# Fitting a helical minibinder to a response regulator

The surface our binder covers has a greasy strand region, a neighboring helix, and loops bearing acidic side chains. It belongs to a response regulator from Pseudomonadota, possibly just one domain of the protein.

Here is the target: MRLLLVEDDPVLSRTMAQGLENAGYRVELAHTVEEAQHWWAVQAFDAVLLDLNLPHAAHARSGLGSGLTALRSARARGDRTPVLVL

And here is the starting binder, 75 residues long: NEKKEEEEQKKLLLKIAKFLKKFFEELYEEIKEELKELEEEEDEDNEEEIERIKYILKKVARAYKSVLKIILALQ

The predicted pose of the binder on its target:
């Protein structure tokens, strides 16, 4: 089982990834929308764990979380990977 | 066929959500105890770390609530 974990906090993301790996998952971390878009486009995942509560950069205008951008991009490509929104 | 795929995805998401529920419960308590210890040290140099830890507690609490809703929806 291969998971993409989208979480901006470096300590929380590492802690979550370690816990999931100890449970038998393979975890790829993305700390930004760009990293999430990259990994989602180049690898097949069994599920995506998506944290919508990312800090707003100066460019996050509409109050939409950067995680939604990655999800919309994947869905626009026809990607149907299940997503667990945190 | 499609029904079978949807059931397998549902089972996977439920398994992950149940793991995360327990994980966030334990993590929240560990971080809360760490915050309590830092606040008891009465060291003003810890204020930035205390605020960061409070931010993480809020994230974990919100994630926990989200996971509970997911478990209810998938059961």
């Amino acid at each position: 089982m291969r998971l993409l974990l989208v979480e901006d906090d470096p300590v929380l993301s590492r802690t979550m990834a370690q816990g999931l790996e100890n449970a038998g998952y393979r975890v790829e971390l993305a700390h930004t929308v760009e990293e999430a878009q990259h990994w989602w486009a180049v690898q097949a995942f069994d599920a995506v764990l998506l944290d919508l509560n990312l800090p707003h950069a100066a460019h996050a205008r509409s109050g939409l979380g950067s995680g939604l951008t990655a999800l919309r991009s994947a869905r626009a490509r026809g990607d149907r990977t299940p997503v667990l929104v945190l | 066929n499609e029904k079978k795929e949807e059931e397998e995805q549902k089972k996977l998401l439920l398994k992950i959500a149940k793991f995360l529920k327990k994980f966030f419960e334990e993590l929240y308590e560990e971080i809360k105890e760490e915050l309590k210890e830092l606040e008891e040290e009465e060291d003003e140099d810890n204020e930035e770390e205390i605020e960061r830890i409070k931010y993480i507690l809020k994230k974990v609490a919100r994630a926990y609530k989200s996971v509970l809703k997911i478990i209810l929806a998938l059961q």

Every structure you will meet is modeled, so every effect on binding is a prediction and not a measurement.

The binder's first helix lays hydrophobic side chains across the target's strands and helix. From its second helix, Lys59 forms salt bridges with target Glu7, Asp8 and Asp51. We compare each candidate with the parent sequence, the best design so far. Residues belong to the binder unless I assign them to the target.

## The hydrophobic face and its borders

We begin with Leu12 to Glu, Leu20 to Ile and Phe24 to Trp, and predicted affinity falls sharply. Glu12 trades contact with target Asp46 for a hydrogen bond to target Tyr25. Ile20 shifts from target Leu84 to Leu49 and Leu86, while Trp24 adds target Leu12. Arg62 loses its hydrogen bond to target Asn53, so the larger ring may be disturbing the fit. The parent stays.

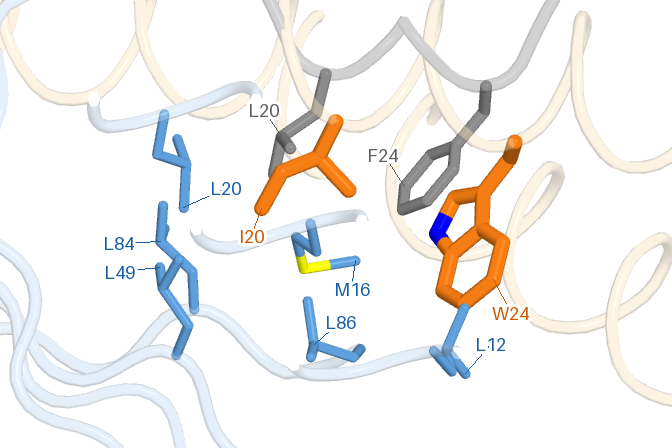
Leu20 to Ile and Phe24 to Trp near target Leu12, Met16, Leu49 and Leu86, with old side chains gray, new ones orange and target residues blue. These views use one predicted model apiece and draw its polar contacts as dashes; the text goes by what most predictions agree on, which may be fewer bonds.

Gln9 to His, Leu12 to Ala and Tyr55 to Asp are together predicted to be severely damaging. His9 still meets target Pro82, and position 55 has no lasting contact either way. Alanine, however, only grazes target Met1, where leucine covered both Met1 and Asp46. That lost coverage is a plausible cause.

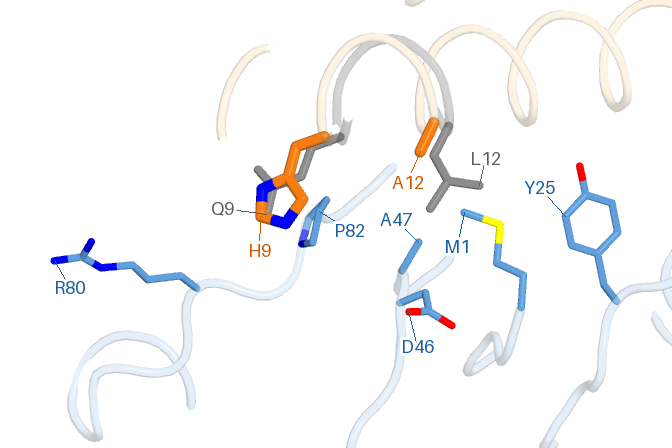
Leu12 to Ala and Gln9 to His beside target Met1, Asp46 and Pro82.

With Ala17 to Asp, Leu27 to Ala and Arg52 to Tyr, the binder is far less likely to bind, by the model. It has no reliable placement, so we cannot read new contacts. Ala17 sits at the edge of target Leu84, where a charge could be costly, but that is only an inference.

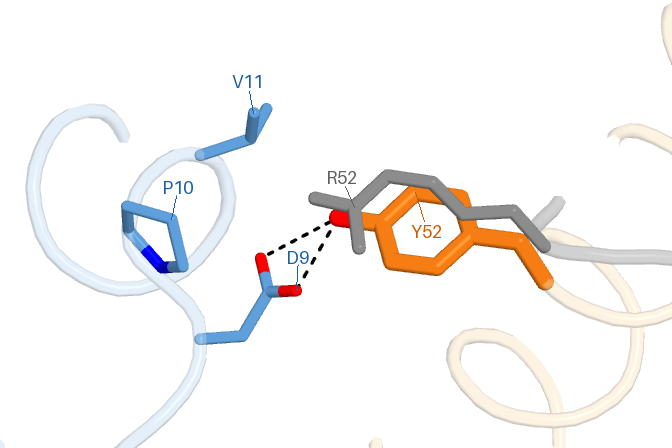
Arg52 to Tyr near target Asp9, Pro10 and Val11.

Glu26 to Asn and Ile70 to Val are predicted to stabilize the complex, and both enter the parent sequence. Position 26 stays clear of the target, and the smaller valine still rests against target Leu84. Ile70's replacement brings no new partner, and Leu13 even loses target Leu84, so the contacts leave this gain unexplained.

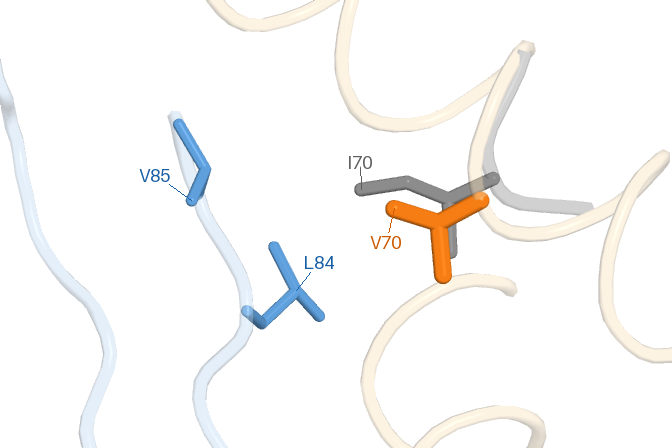
Ile70 to Val beside target Leu84 and Val85.

Next come Leu13 to Ile, Ile56 to Leu and Ala63 to Ser, and predicted affinity rises. Ile13 holds target Pro82 and recovers Leu84, Leu56 brushes target Val11 and Leu12, and Ser63 settles against target Leu86. Arg62 also gains a salt bridge to target Asp51, and Ser66 a hydrogen bond to the backbone of target Val85. These modest changes seem to seat both helices better, and we carry all three forward.

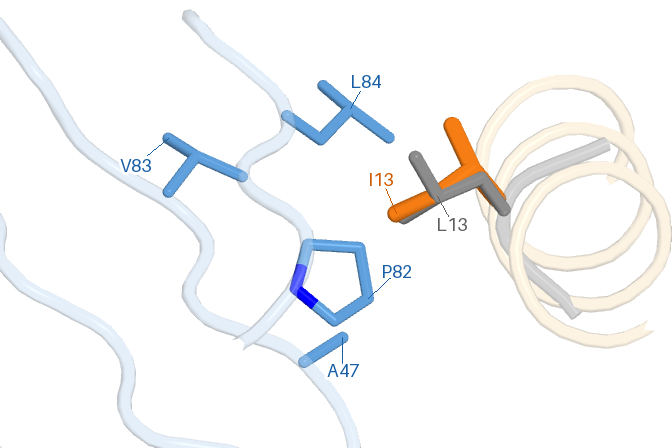
Leu13 to Ile beside target Pro82 and Leu84.

## Along the target's strands

Ser63 to Trp, Ser66 to Tyr and Val67 to Ile are predicted to destabilize the complex. Tryptophan reaches beyond target Leu86 to Glu7, Leu12 and Met16, and Ile67 meets target Leu84. Yet the backbone hydrogen bond at 66 and the Arg62 salt bridge disappear, and Ile16 leaves target Leu84. The added bulk may be prying the surfaces apart.

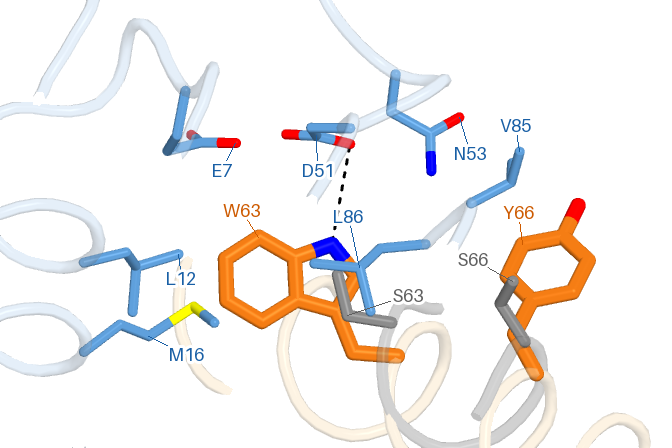
Ser63 to Trp and Ser66 to Tyr near target Glu7, Met16, Val85 and Leu86.

For Leu20 to Val, Leu27 to Val and Arg62 to Leu, predicted affinity falls. Val20 engages target Met16, but Val27 lets go of target Thr15, and Leu62 abandons target Asp51 and Asn53. Ile13 and Ile16 also lose target Leu84. Shorter reach and lost polar pairing could both matter.

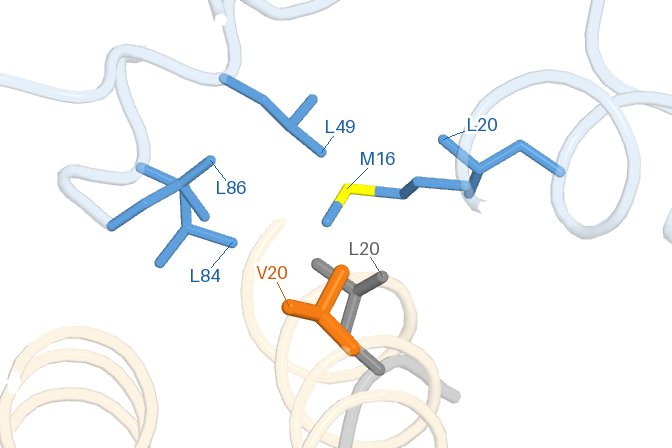
Leu20 to Val among target Met16, Leu49, Leu84 and Leu86.

Ile16 to Leu, Ile31 to Leu and Ser66 to Asn are predicted to be tolerated, and the parent stays. Leu16 keeps target Leu3 and Tyr25 but releases Leu49 and Leu84, which binder Leu20 picks up. Asn66 bonds to the backbone of target Leu86 instead of Val85, and position 31 remains off the interface. Apparently, neighbors can share the work.

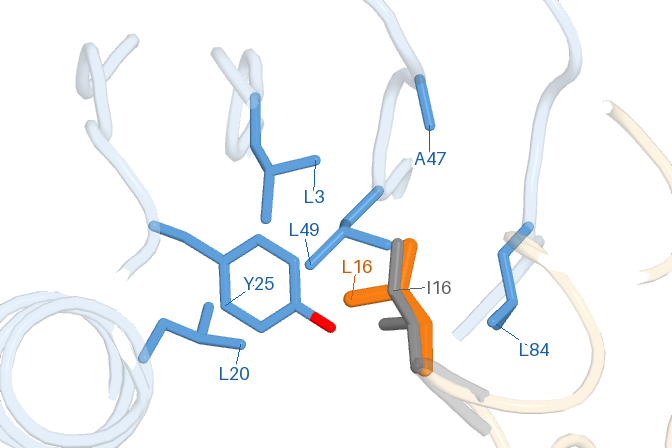
Ile16 to Leu among target Leu3, Tyr25, Leu49 and Leu84.

## Around the target's helix and acidic loops

Arg52 to Lys, Tyr55 to Met and Leu56 to Asn make a candidate less likely to bind, by the model. Positions 52 and 55 lose their faint contacts, and Asn56 only skims target Asp9, giving up Val11 and Leu12. A short polar side chain probably covers that greasy patch poorly.

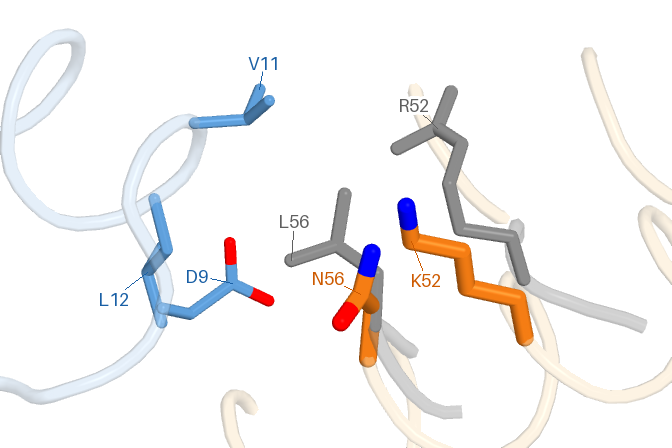
Leu56 to Asn and Arg52 to Lys near target Asp9, Val11 and Leu12.

With Arg52 to Trp and Leu56 to Arg, predicted affinity is essentially unchanged, so neither edit is kept. Trp52 finds no stable partner. Arg56 forms a salt bridge with target Asp9 and lies against Val11, as its charged tip and long hydrocarbon stem allow. An extra salt bridge need not bring a net gain.

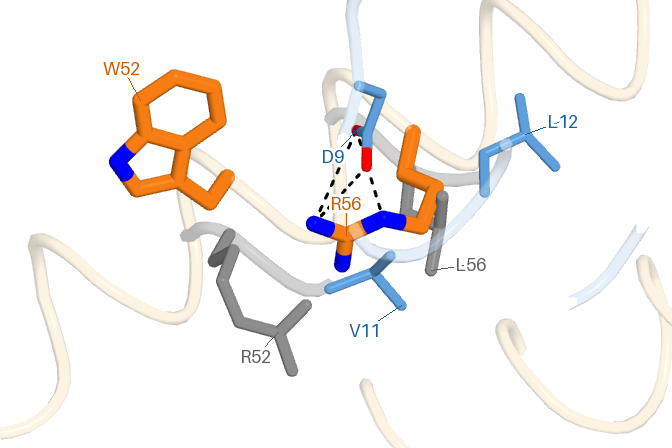
Leu56 to Arg and Arg52 to Trp near target Asp9, Val11 and Leu12.

Phe23 to Tyr with Arg62 to Ile is predicted to be damaging. Tyrosine keeps the ring against target Thr15 and Met16 and adds a hydrogen bond to Thr15. Isoleucine loses the salt bridge to target Asp51 and scarcely reaches Asn53, suggesting a poor match for that polar spot.

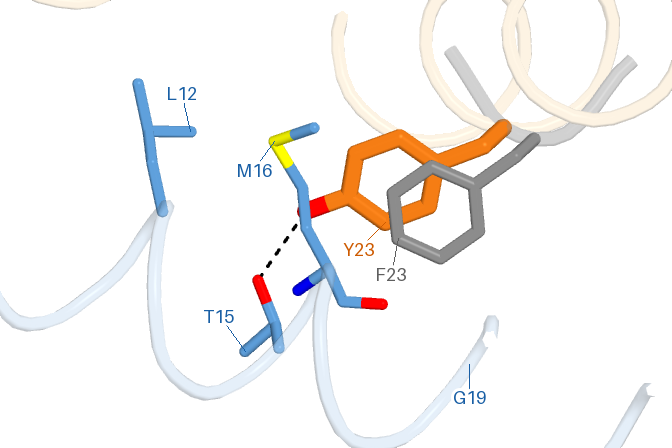
Phe23 to Tyr beside target Thr15 and Met16.

Pair Phe19 to Gln with Phe23 to Tyr, and predicted affinity falls. Tyr23 makes the same hydrogen bond, and Gln19 bonds to target Tyr25. But the ring that covered target Gly19, Leu20 and Ala23 is gone. Glycine and alanine leave a shallow surface that suits a flat ring, and the new bonds apparently cannot compensate.

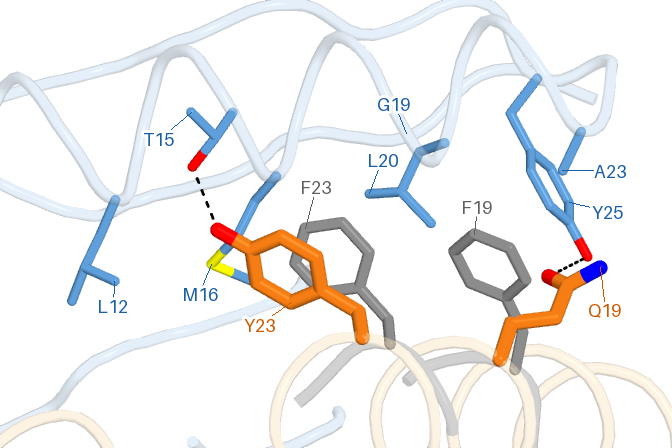
Phe23 to Tyr and Phe19 to Gln along target Thr15, Met16, Gly19, Ala23 and Tyr25.

## Across both binder helices

Ile13 to Gln and Phe24 to Leu are predicted to destabilize the complex severely. Glutamine still lies against target Pro82 and Leu84, putting a polar amide on a greasy surface. Leu24 falls short of target Met16 and Leu86, which phenylalanine reached. The Arg62 salt bridge and Ser66 hydrogen bond vanish too, hinting at a wider loosening.

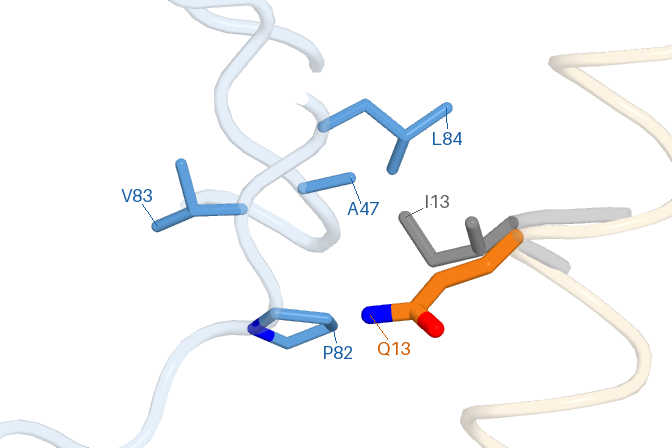
Ile13 to Gln beside target Pro82 and Leu84.

Asn1 to Ser, Arg52 to Tyr and Arg62 to Lys are predicted to be advantageous, and all three join the parent sequence. Position 1 is off the interface. Where arginine only grazed target Val11, Tyr52 lies against Val11 and Asp9 and hydrogen bonds to the latter. Lys62 keeps target Asn53 without the Asp51 salt bridge. Tyrosine is an appealing explanation, though not an isolated one, and its earlier poor showing may reflect its companion edits.

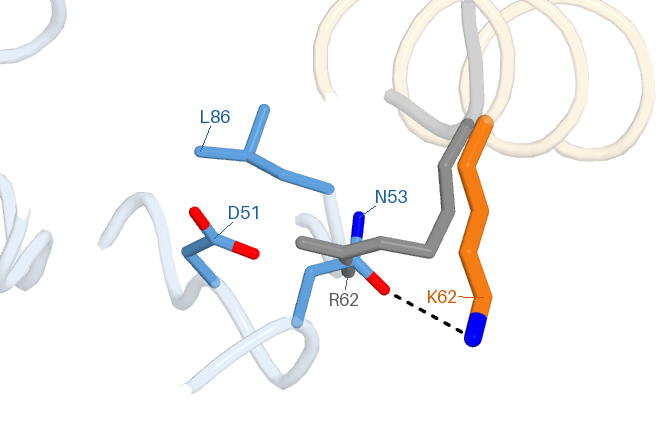
Arg62 to Lys near target Asp51, Asn53 and Leu86.

After Phe19 to Tyr, Phe23 to Ser and Val70 to Asp, the binder is less likely to bind, by the model. Tyr19 retains the ring's contacts and bonds to the backbone of target Gly19. Ser23, though, leaves target Thr15, Met16 and Gly19, while Asp70 brings a charge against target Leu84, which Ile16 and binder Leu20 release. Either could outweigh the new bond.

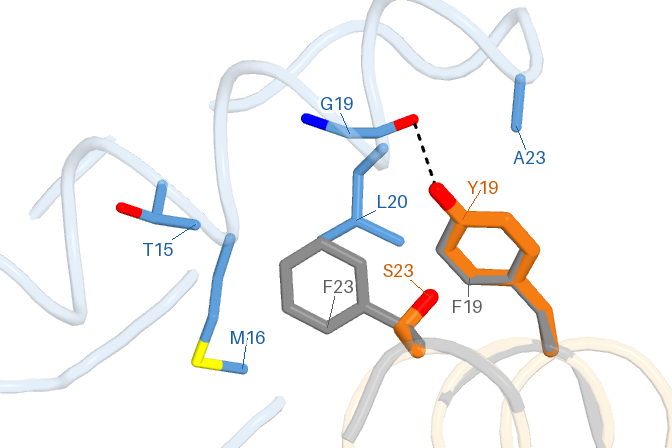
Phe19 to Tyr and Phe23 to Ser along target Thr15, Met16, Gly19 and Ala23.

Ile16 to Asn, Phe23 to His and Lys59 to Ile send predicted affinity steeply down, leaving no trustworthy arrangement to inspect. In the parent, these positions cover the target's strands, cover its helix and pair with its acidic cluster. All three roles are probably weakened at once, so we cannot apportion the loss.

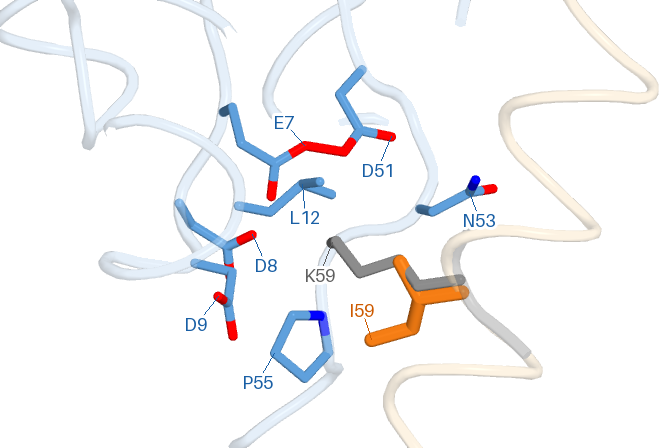
Lys59 to Ile, laid onto the parent's pose, near target Glu7, Asp8 and Asp51.

Phe23 to Trp, Tyr52 to Phe and Lys62 to Leu are predicted to be highly damaging. Trp23 keeps target Thr15 and Met16 but swaps Gly19 for Leu12. Phe52 lacks the hydroxyl that bonded to target Asp9, and Leu62 loses target Asn53. The polar edge seems to lose its grip.

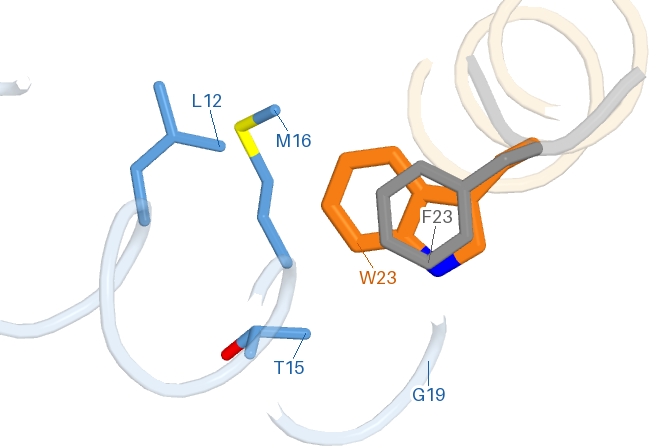
Phe23 to Trp near target Leu12, Thr15, Met16 and Gly19.

Predicted affinity falls a long way with Phe19 to Leu and Tyr52 to Phe. Leu19 keeps target Ala23 and finds Tyr25, but uncovers Gly19 and Leu20. Phe52 again loses the hydrogen bond. Hydrophobicity alone may be insufficient at 19, where shape appears to count.

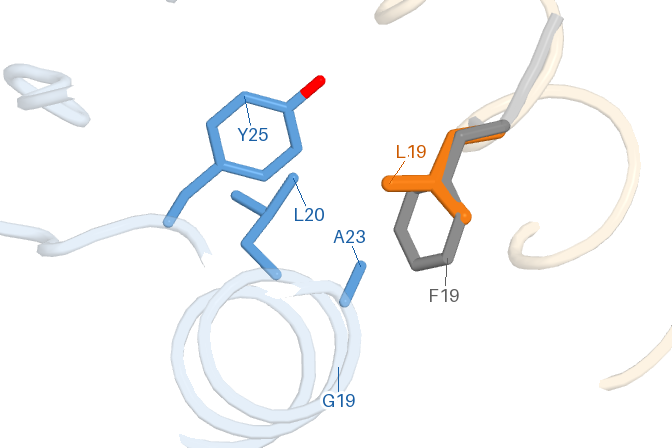
Phe19 to Leu beside target Gly19, Leu20, Ala23 and Tyr25.

Gln9 to Tyr with Tyr52 to Phe is predicted to destabilize the complex. Tyr9 meets target Pro82 just as glutamine does, while Phe52 only brushes target Asp9 and Val11. Every Phe52 candidate loses ground, which points toward the hydroxyl, although that edit never appears alone.

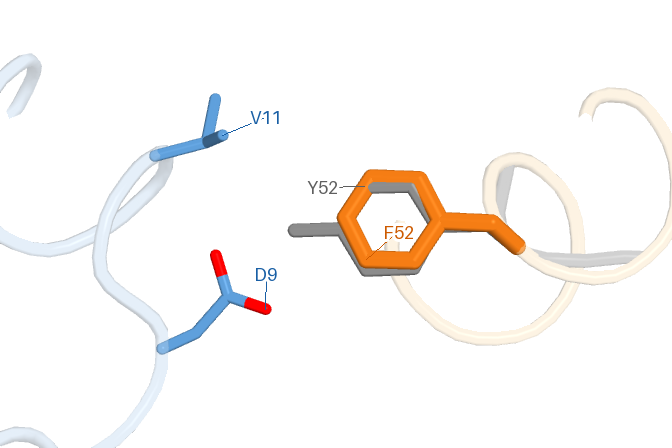
Tyr52 to Phe beside target Asp9 and Val11.

## What this surface asks of a binder

The best design, far more likely to bind than the start by the model and with a confidently predicted interface, is: SEKKEEEEQKKLILKIAKFLKKFFENLYEEIKEELKELEEEEDEDNEEEIEYIKYLLKKVAKSYKSVLKVILALQ

It carries Asn1 to Ser, Leu13 to Ile, Glu26 to Asn, Arg52 to Tyr, Ile56 to Leu, Arg62 to Lys, Ala63 to Ser and Ile70 to Val.

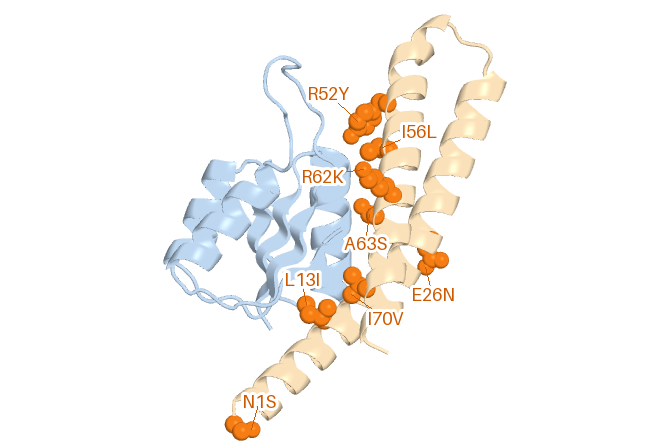
The final complex, with the target pale blue, the binder pale orange and side chains that differ from the start as orange spheres.

The predictions favor aliphatic side chains at binder positions 12, 13, 16 and 20, spanning target Met1, Leu3, Pro82 and Leu84. They favor phenylalanines at 19, 23 and 24 against the target's helix, with Leu27 alongside.

On the second helix, they favor Tyr52 bonding to target Asp9, Lys59 facing the acidic cluster, and a long basic residue at 62 beside target Asn53. Small polar residues suit 63 and 66, near target Val85 and Leu86.

Since edits always come in groups, the cautions are inferences too: avoid charge or polar groups on the greasy strands, loss of the aromatic rings, bulk at 63 and 66, and hydrophobic replacements for the polar groups at 52, 59 and 62.